Student: A tryptophan sits in a loop of this site, just ahead of a glycine and a cysteine. The target is a thiol-disulfide isomerase and thioredoxin from Gammaproteobacteria.

Its sequence is: MSDLTLYSTWGCHLCEQAEALVQRAGLADKLQVRDIVDDEALFARFRVHIPVLAASDAQGQEQLLYWPFDQSALVSWLAALDLTTTD

The starting minibinder, 93 residues long, is: GPGAQRARVAGMIAGVDALLDDMLRELDAVVAARSPDARRRAEEIYQRYDRENLRIMNKHLTPEELEDPEYQPYAMAPWVRRRRGLRLIERQQ

Modelled complex:
Amino acid sequence: MSDLTLYSTWGCHLCEQAEALVQRAGLADKLQVRDIVDDEALFARFRVHIPVLAASDAQGQEQLLYWPFDQSALVSWLAALDLTTTD
Amino acid sequence: GPGAQRARVAGMIAGVDALLDDMLRELDAVVAARSPDARRRAEEIYQRYDRENLRIMNKHLTPEELEDPEYQPYAMAPWVRRRRGLRLIERQQ
């Protein structure tokens, strides 16, 4: 199962909400949090857009889910990428 | 109408993007100067740009649009840039 990445920065309250949604979806142990302020390329790429979720689809292409998203939108996005919890 | 809303939102995005680029240039100059008061200068930059960012958003968005979660990242964007500036200053020490 491909890992899920949250592009974030420390103290970002929207990012905390996004992380909570991922935890509620049962994917906390698959979630990698990347602080965009620690990497010039990530910061340039995600300028105003954090939080952003990223995962690879079956073809290895990066798929992004931009804020805002609620629980329903997140679960649907994960299901389309086959990233729901096992079981 | 929807066309007028799209034009106002586009105007907000363009204005905020330009402002945030200016903010980054000022913060980068503070980092490059390596002055002992760099953190204070970065905070002063943040306060000025945060106020102007809100002014631009209020100019283009209705009160209802200002509450829309879609625009929350734009309201937070000066804070994120401040955080980057403070992190860069920290790494020089």

How do the two meet?

Tutor: That tryptophan is the target's Trp10. The binder's fourth helix runs past it, from the target's Leu14 and Trp67 to its acidic Asp35, Asp38 and Glu40, while the first helix touches the target's Phe43. All structures and changes in binding here are computed, not measured.

Student: What happens with p.Met76Phe/p.Arg91Tyr, both in the binder's fourth helix?

Tutor: This candidate is predicted to bind more weakly than the start. Met76 normally rests against the target's Cys12, Leu14 and Ile50, and Arg91 forms a salt bridge with its Asp38. The mutations add a rigid ring and remove a charge, but no reliable structure emerges to separate their effects.

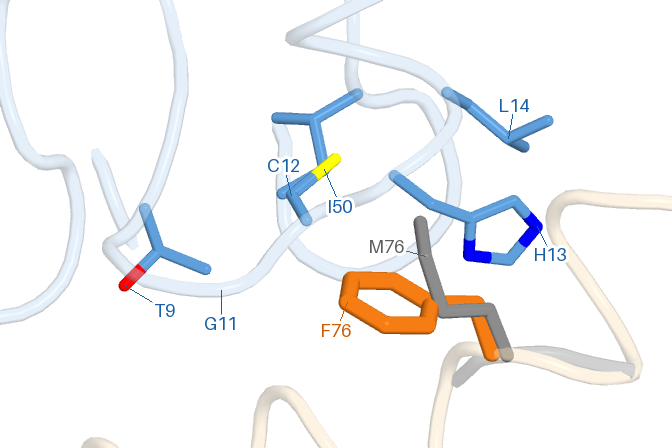
The p.Met76Phe site, with the old side chain gray, the new one orange, and target residues including Cys12, Leu14 and Ile50 blue. The close-ups each come from a single predicted structure, whose polar contacts are dashed; the text counts only contacts that most of the models share.

Student: And p.Pro73Tyr/p.Arg91Lys?

Tutor: It is predicted to bind much more weakly. Pro73, also in the fourth helix, fits against the target's Leu14 and Trp67, where tyrosine may be too large. Lysine keeps the charge at 91 with less reach. The candidate's placement is uncertain, so either could contribute.

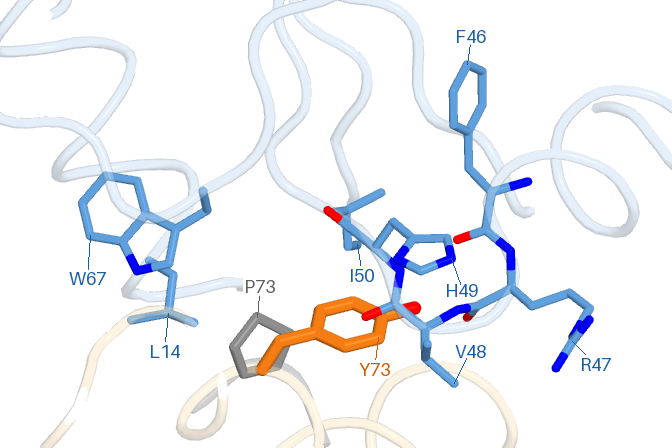
The p.Pro73Tyr mutation, laid onto the starting pose near the target's Leu14, His49 and Trp67.

Student: What about p.Arg83Met?

Tutor: This candidate is predicted to bind much more tightly and becomes the current lead. From the fourth helix, Arg83 hydrogen-bonds to the target's Thr9 and Trp10 backbone and pairs with its Asp35. Methionine simply lies against Trp10. Meanwhile, the binder's Trp79 takes up a backbone bond to Trp10, and its Arg87 pairs with Asp35. Methionine may avoid the cost of burying a charge while its neighbours satisfy the polar groups.

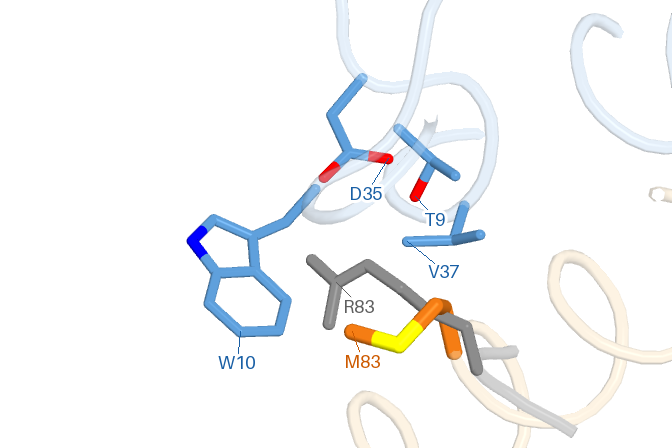
The p.Arg83Met site beside the target's Thr9, Trp10, Asp35 and Val37.

Student: How does p.Pro69Ala/p.Met83Arg compare with that lead?

Tutor: It is predicted to bind more weakly. Alanine keeps proline's contact with the target's Pro68. Arginine recovers its old partners, but the binder's Trp79 loses its backbone bond. This fits a preference for methionine at 83, though alanine may also matter.

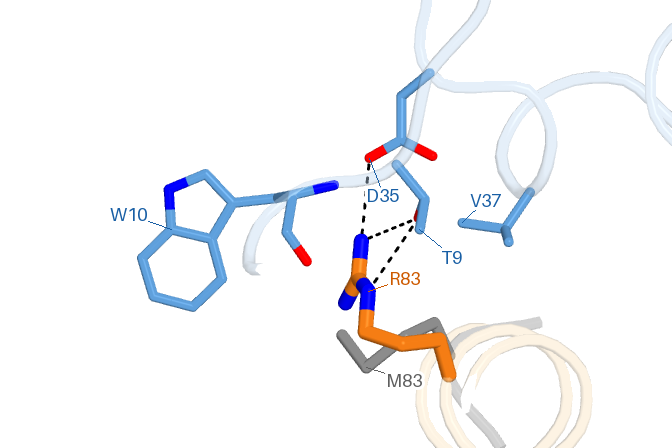
The p.Met83Arg site with the target's Thr9, Trp10, Asp35 and Val37.

Student: What does p.Pro69Val do alone?

Tutor: Binding is predicted to be much weaker. Valine still touches the target's Pro68 and adds a backbone hydrogen bond to its Trp67, while the binder's Pro73 loses the target's His49. Those contacts hardly explain so large a drop. Perhaps proline sets the shape of this end of the fourth helix.

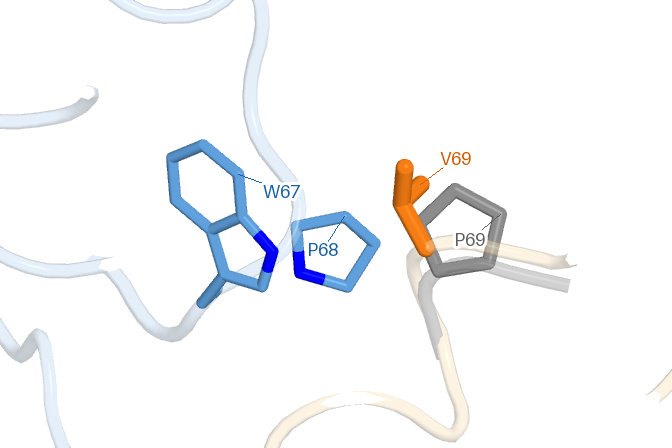
The p.Pro69Val site next to the target's Trp67 and Pro68.

Student: And p.Gln72Ile/p.Pro73Ala?

Tutor: That pair is predicted to bind much more weakly. In the current lead, Gln72 hydrogen-bonds to the target's Trp67, and Pro73 nestles among its Leu14, His49 and Trp67. Isoleucine's side chain cannot make that bond, and alanine offers less surface. Both are plausible costs, but the modelled complex is too uncertain to confirm them.

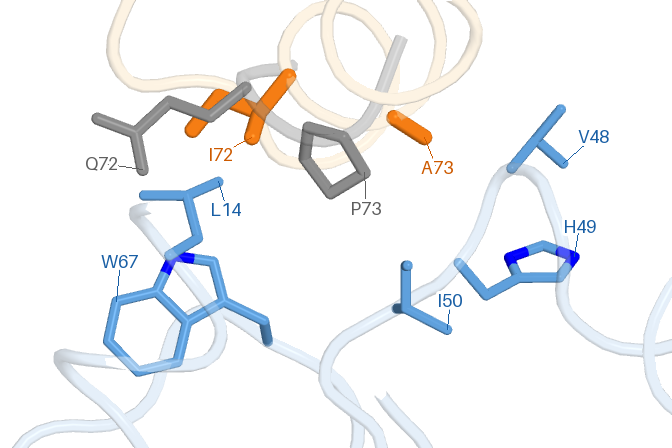
The p.Gln72Ile/p.Pro73Ala sites facing the target's Leu14, His49 and Trp67.

Student: How does p.Met76Ser fare?

Tutor: The prediction is much weaker binding, with no dependable arrangement on the target. The lead's Met76 covers the target's Cys12 and Leu14, and serine is probably too short and polar for that nonpolar patch.

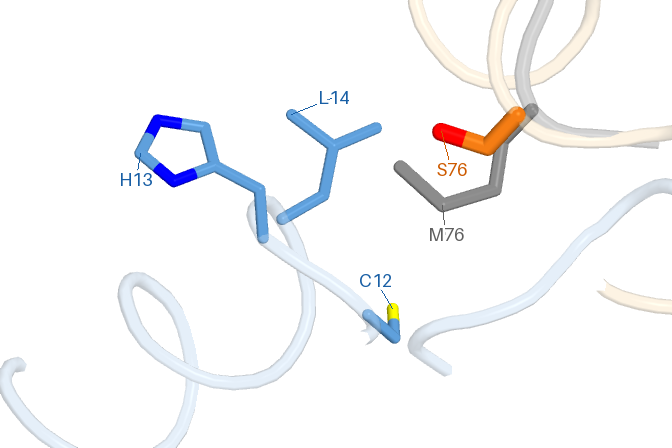
The p.Met76Ser site by the target's Cys12, His13 and Leu14.

Student: What about p.Pro73His?

Tutor: This one is also predicted to bind much more weakly. Histidine trades proline's packing against the target's Leu14, His49 and Trp67 for a hydrogen bond to its Val48 backbone. The binder also loses the Gln72 hydrogen bond and the salt bridges from Asp21 and Arg91, suggesting that the larger ring disturbs the wider fit.

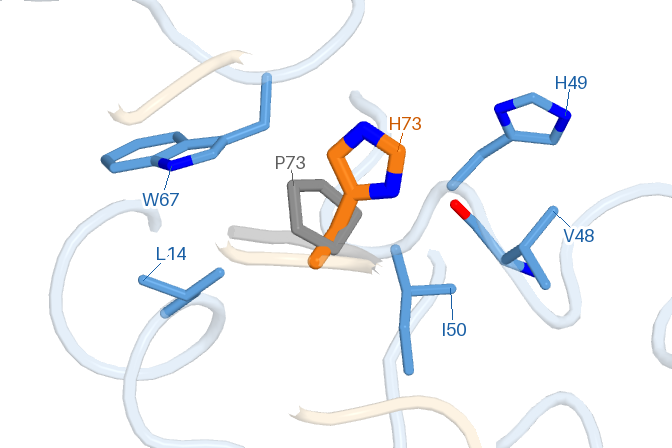
The p.Pro73His site among the target's Leu14, Val48, His49 and Trp67.

Student: What comes of p.Leu24Ile/p.Arg91Ile?

Tutor: Weaker binding is predicted. In the first helix, Ile24 touches the target's Phe43 as leucine does. Ile91, however, gives up the salt bridge to the target's Asp38, and the binder's Arg87 loses its own to Asp35. Reduced charge pairing is a likely cause, although neither mutation is isolated.

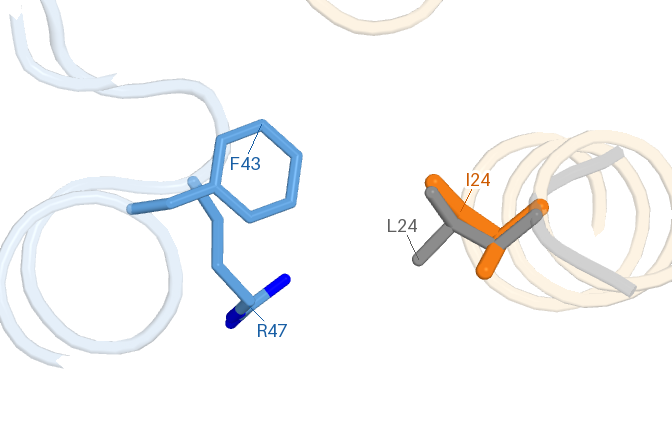
The p.Leu24Ile site near the target's Phe43 and Arg47.

Student: And p.Met76Tyr?

Tutor: It is predicted to bind more weakly. Tyrosine keeps the contacts with the target's Cys12 and Leu14 and adds packing and a backbone hydrogen bond at its His13. The contacts alone do not explain the loss; flexible methionine may simply fit with less strain.

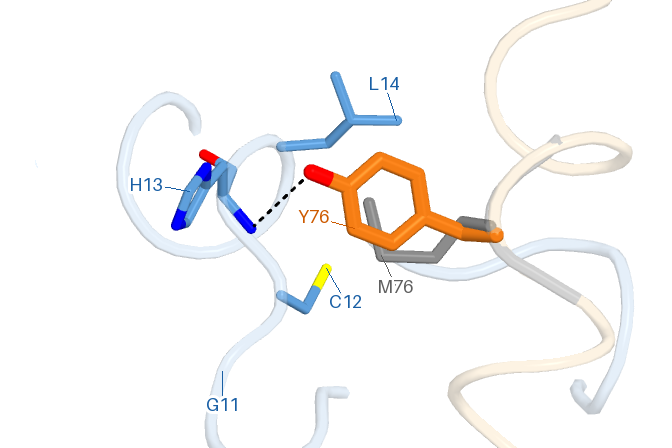
The p.Met76Tyr site with the target's Gly11, Cys12, His13 and Leu14.

Student: What does p.Arg91Tyr do by itself?

Tutor: This candidate is predicted to bind much more weakly and cannot be placed with confidence. Neutral tyrosine cannot replace arginine's salt bridge to the target's Asp38, which may help secure this end of the helix.

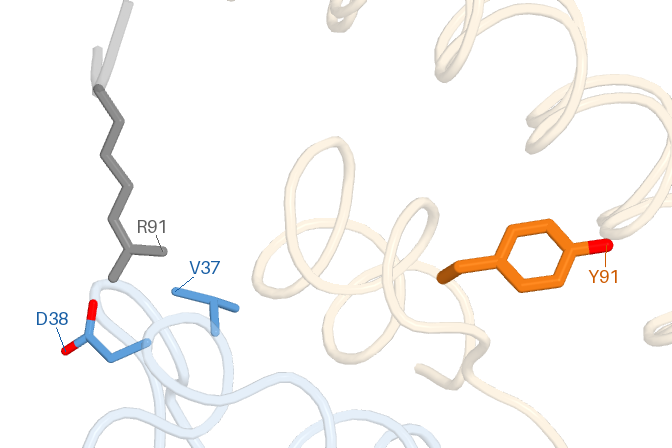
The p.Arg91Tyr mutation, laid onto the lead's pose beside the target's Val37 and Asp38.

Student: How about p.Asp22Arg/p.Trp79His?

Tutor: Predicted binding is essentially unchanged, so neither mutation is kept. Position 22, in the first helix, makes no lasting target contact either way. His79 preserves tryptophan's hydrogen bond to the target's Trp10 backbone and adds one to its Gly11 backbone, so a smaller ring seems adequate here.

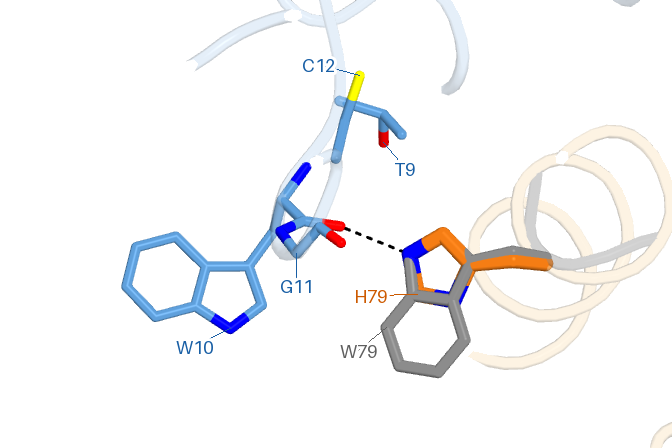
The p.Trp79His site along the target's Thr9, Trp10, Gly11 and Cys12.

Student: And p.Asp21Gln/p.Gln72Val?

Tutor: Binding is expected to be much weaker. The lead's Asp21, in the first helix, pairs with the target's Arg47, and its Gln72 bonds to the target's Trp67. The replacements lack the charge and the amide, respectively, for those interactions. Without a trustworthy structure, their shares of the loss remain unclear.

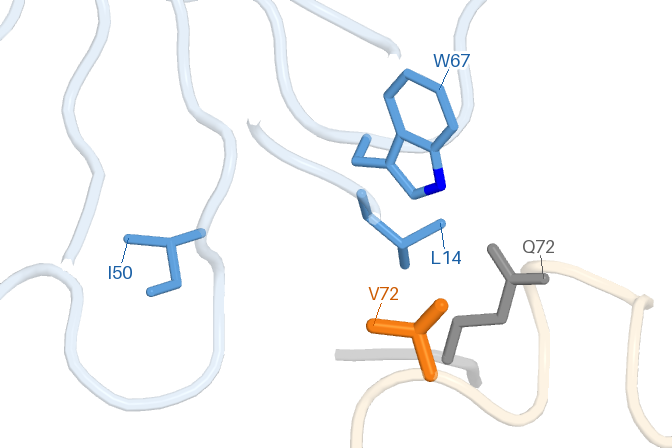
The p.Gln72Val site near the target's Leu14, Ile50 and Trp67.

Student: What happens with p.Arg81Trp/p.Arg84Leu?

Tutor: The candidate is predicted to bind much more weakly, and its position is unresolved. Both fourth-helix arginines lie against the target's Phe43 in the lead, and Arg84 also pairs with the target's Glu40. Leucine cannot make that salt bridge, and tryptophan may crowd the site.

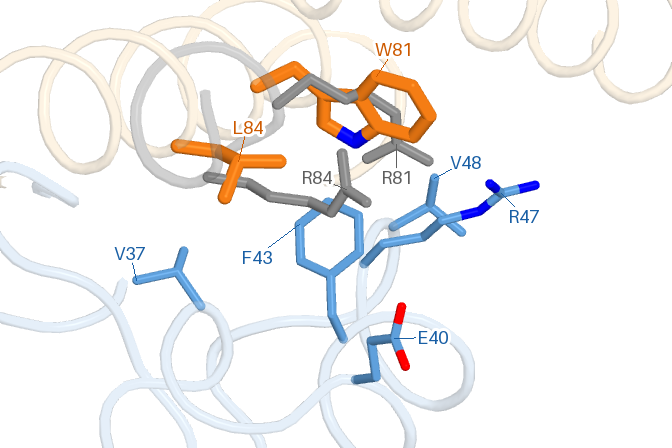
The p.Arg81Trp/p.Arg84Leu sites opposite the target's Val37, Glu40, Phe43 and Arg47.

Student: What about p.Met76Leu/p.Leu88Gln?

Tutor: Much weaker binding is predicted. Leu76 touches the target's Cys12 and Ile50 but loses its Leu14. Farther along the helix, Gln88 only grazes the target's Glu40, where leucine has no stable contact. A branched side chain may suit 76 poorly, though the mutation at 88 could contribute.

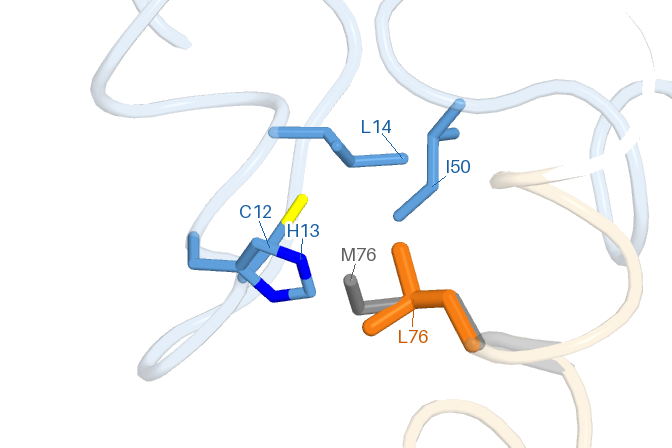
The p.Met76Leu site beside the target's Cys12, Leu14 and Ile50.

Student: And p.Pro69Phe/p.Gln72Tyr?

Tutor: It is predicted to bind much more weakly. Large rings replace the proline that touches the target's Pro68 and the glutamine that bonds to its Trp67. Crowding is plausible, but there is no reliable complex to inspect.

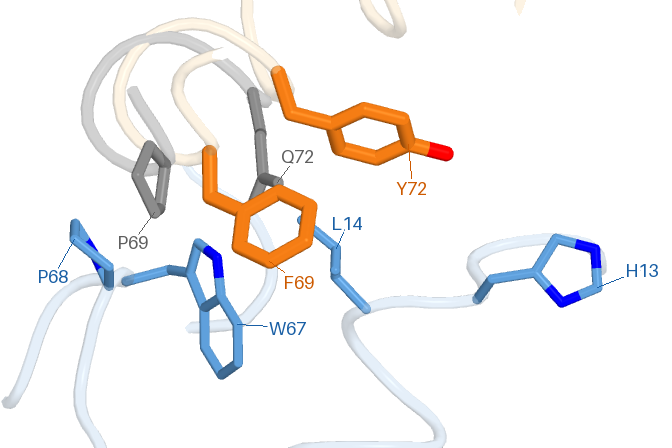
The p.Pro69Phe/p.Gln72Tyr sites with the target's His13, Leu14, Trp67 and Pro68.

Student: How does p.Trp79His/p.Arg81Val fare?

Tutor: This candidate is predicted to bind more tightly and becomes the current lead. His79 again bonds to the backbone of the target's Trp10 and Gly11. Val81 keeps the contact with the target's Phe43 while removing a positive charge beside its Arg47, which gains a salt bridge to the binder's Asp17. The binder's Arg91 loses its salt bridge, and its Met83 leaves Trp10. Since the earlier His79 candidate shows no gain, relief of repulsion is a reasonable explanation, although valine is never tested alone.

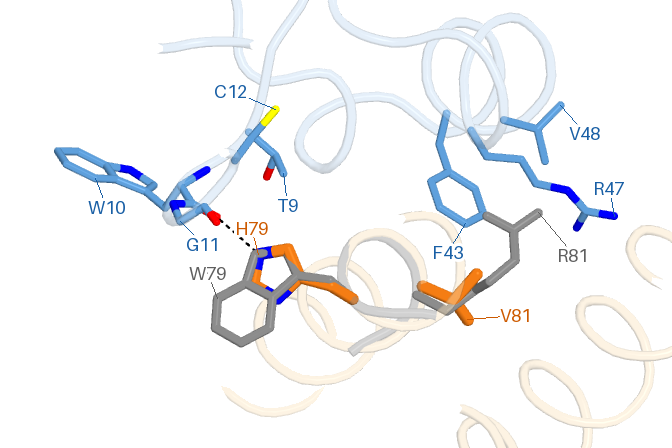
The p.Trp79His/p.Arg81Val sites near the target's Trp10, Gly11, Phe43 and Arg47.

Student: Which design ranks highest overall?

Tutor: The one carrying p.Trp79His/p.Arg81Val/p.Arg83Met. It is predicted to bind much more tightly than the start, with a confidently modelled interface.

Its sequence is: GPGAQRARVAGMIAGVDALLDDMLRELDAVVAARSPDARRRAEEIYQRYDRENLRIMNKHLTPEELEDPEYQPYAMAPHVVRMRGLRLIERQQ

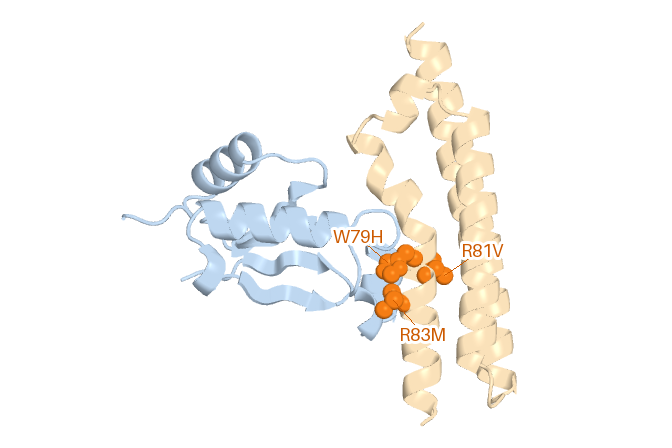
The whole final complex, with the target pale blue, the binder pale orange, and side chains that differ from the start as orange spheres.

Student: So what does this target want from a binder?

Tutor: The predictions favor keeping the binder's compact Pro69 and Pro73 and hydrogen-bonding Gln72 against the target's Leu14, Trp67 and Pro68, with flexible Met76 over its Cys12. Beside the target's Trp10 loop, they favor a ring that can donate a hydrogen bond at 79 and, most clearly, methionine over arginine at 83. Nonpolar binder residues Leu24, Val80 and Val81 suit the target's Phe43.

They also favor complementary charges: binder arginines at 84, 87 and 91 toward the target's Asp35, Asp38 and Glu40, and binder aspartates at 17 and 21 toward its Arg47. They argue against replacing either proline, putting a tiny or aromatic side chain at 76, removing the arginine at 91 and, more tentatively, placing a positive charge beside the target's Arg47.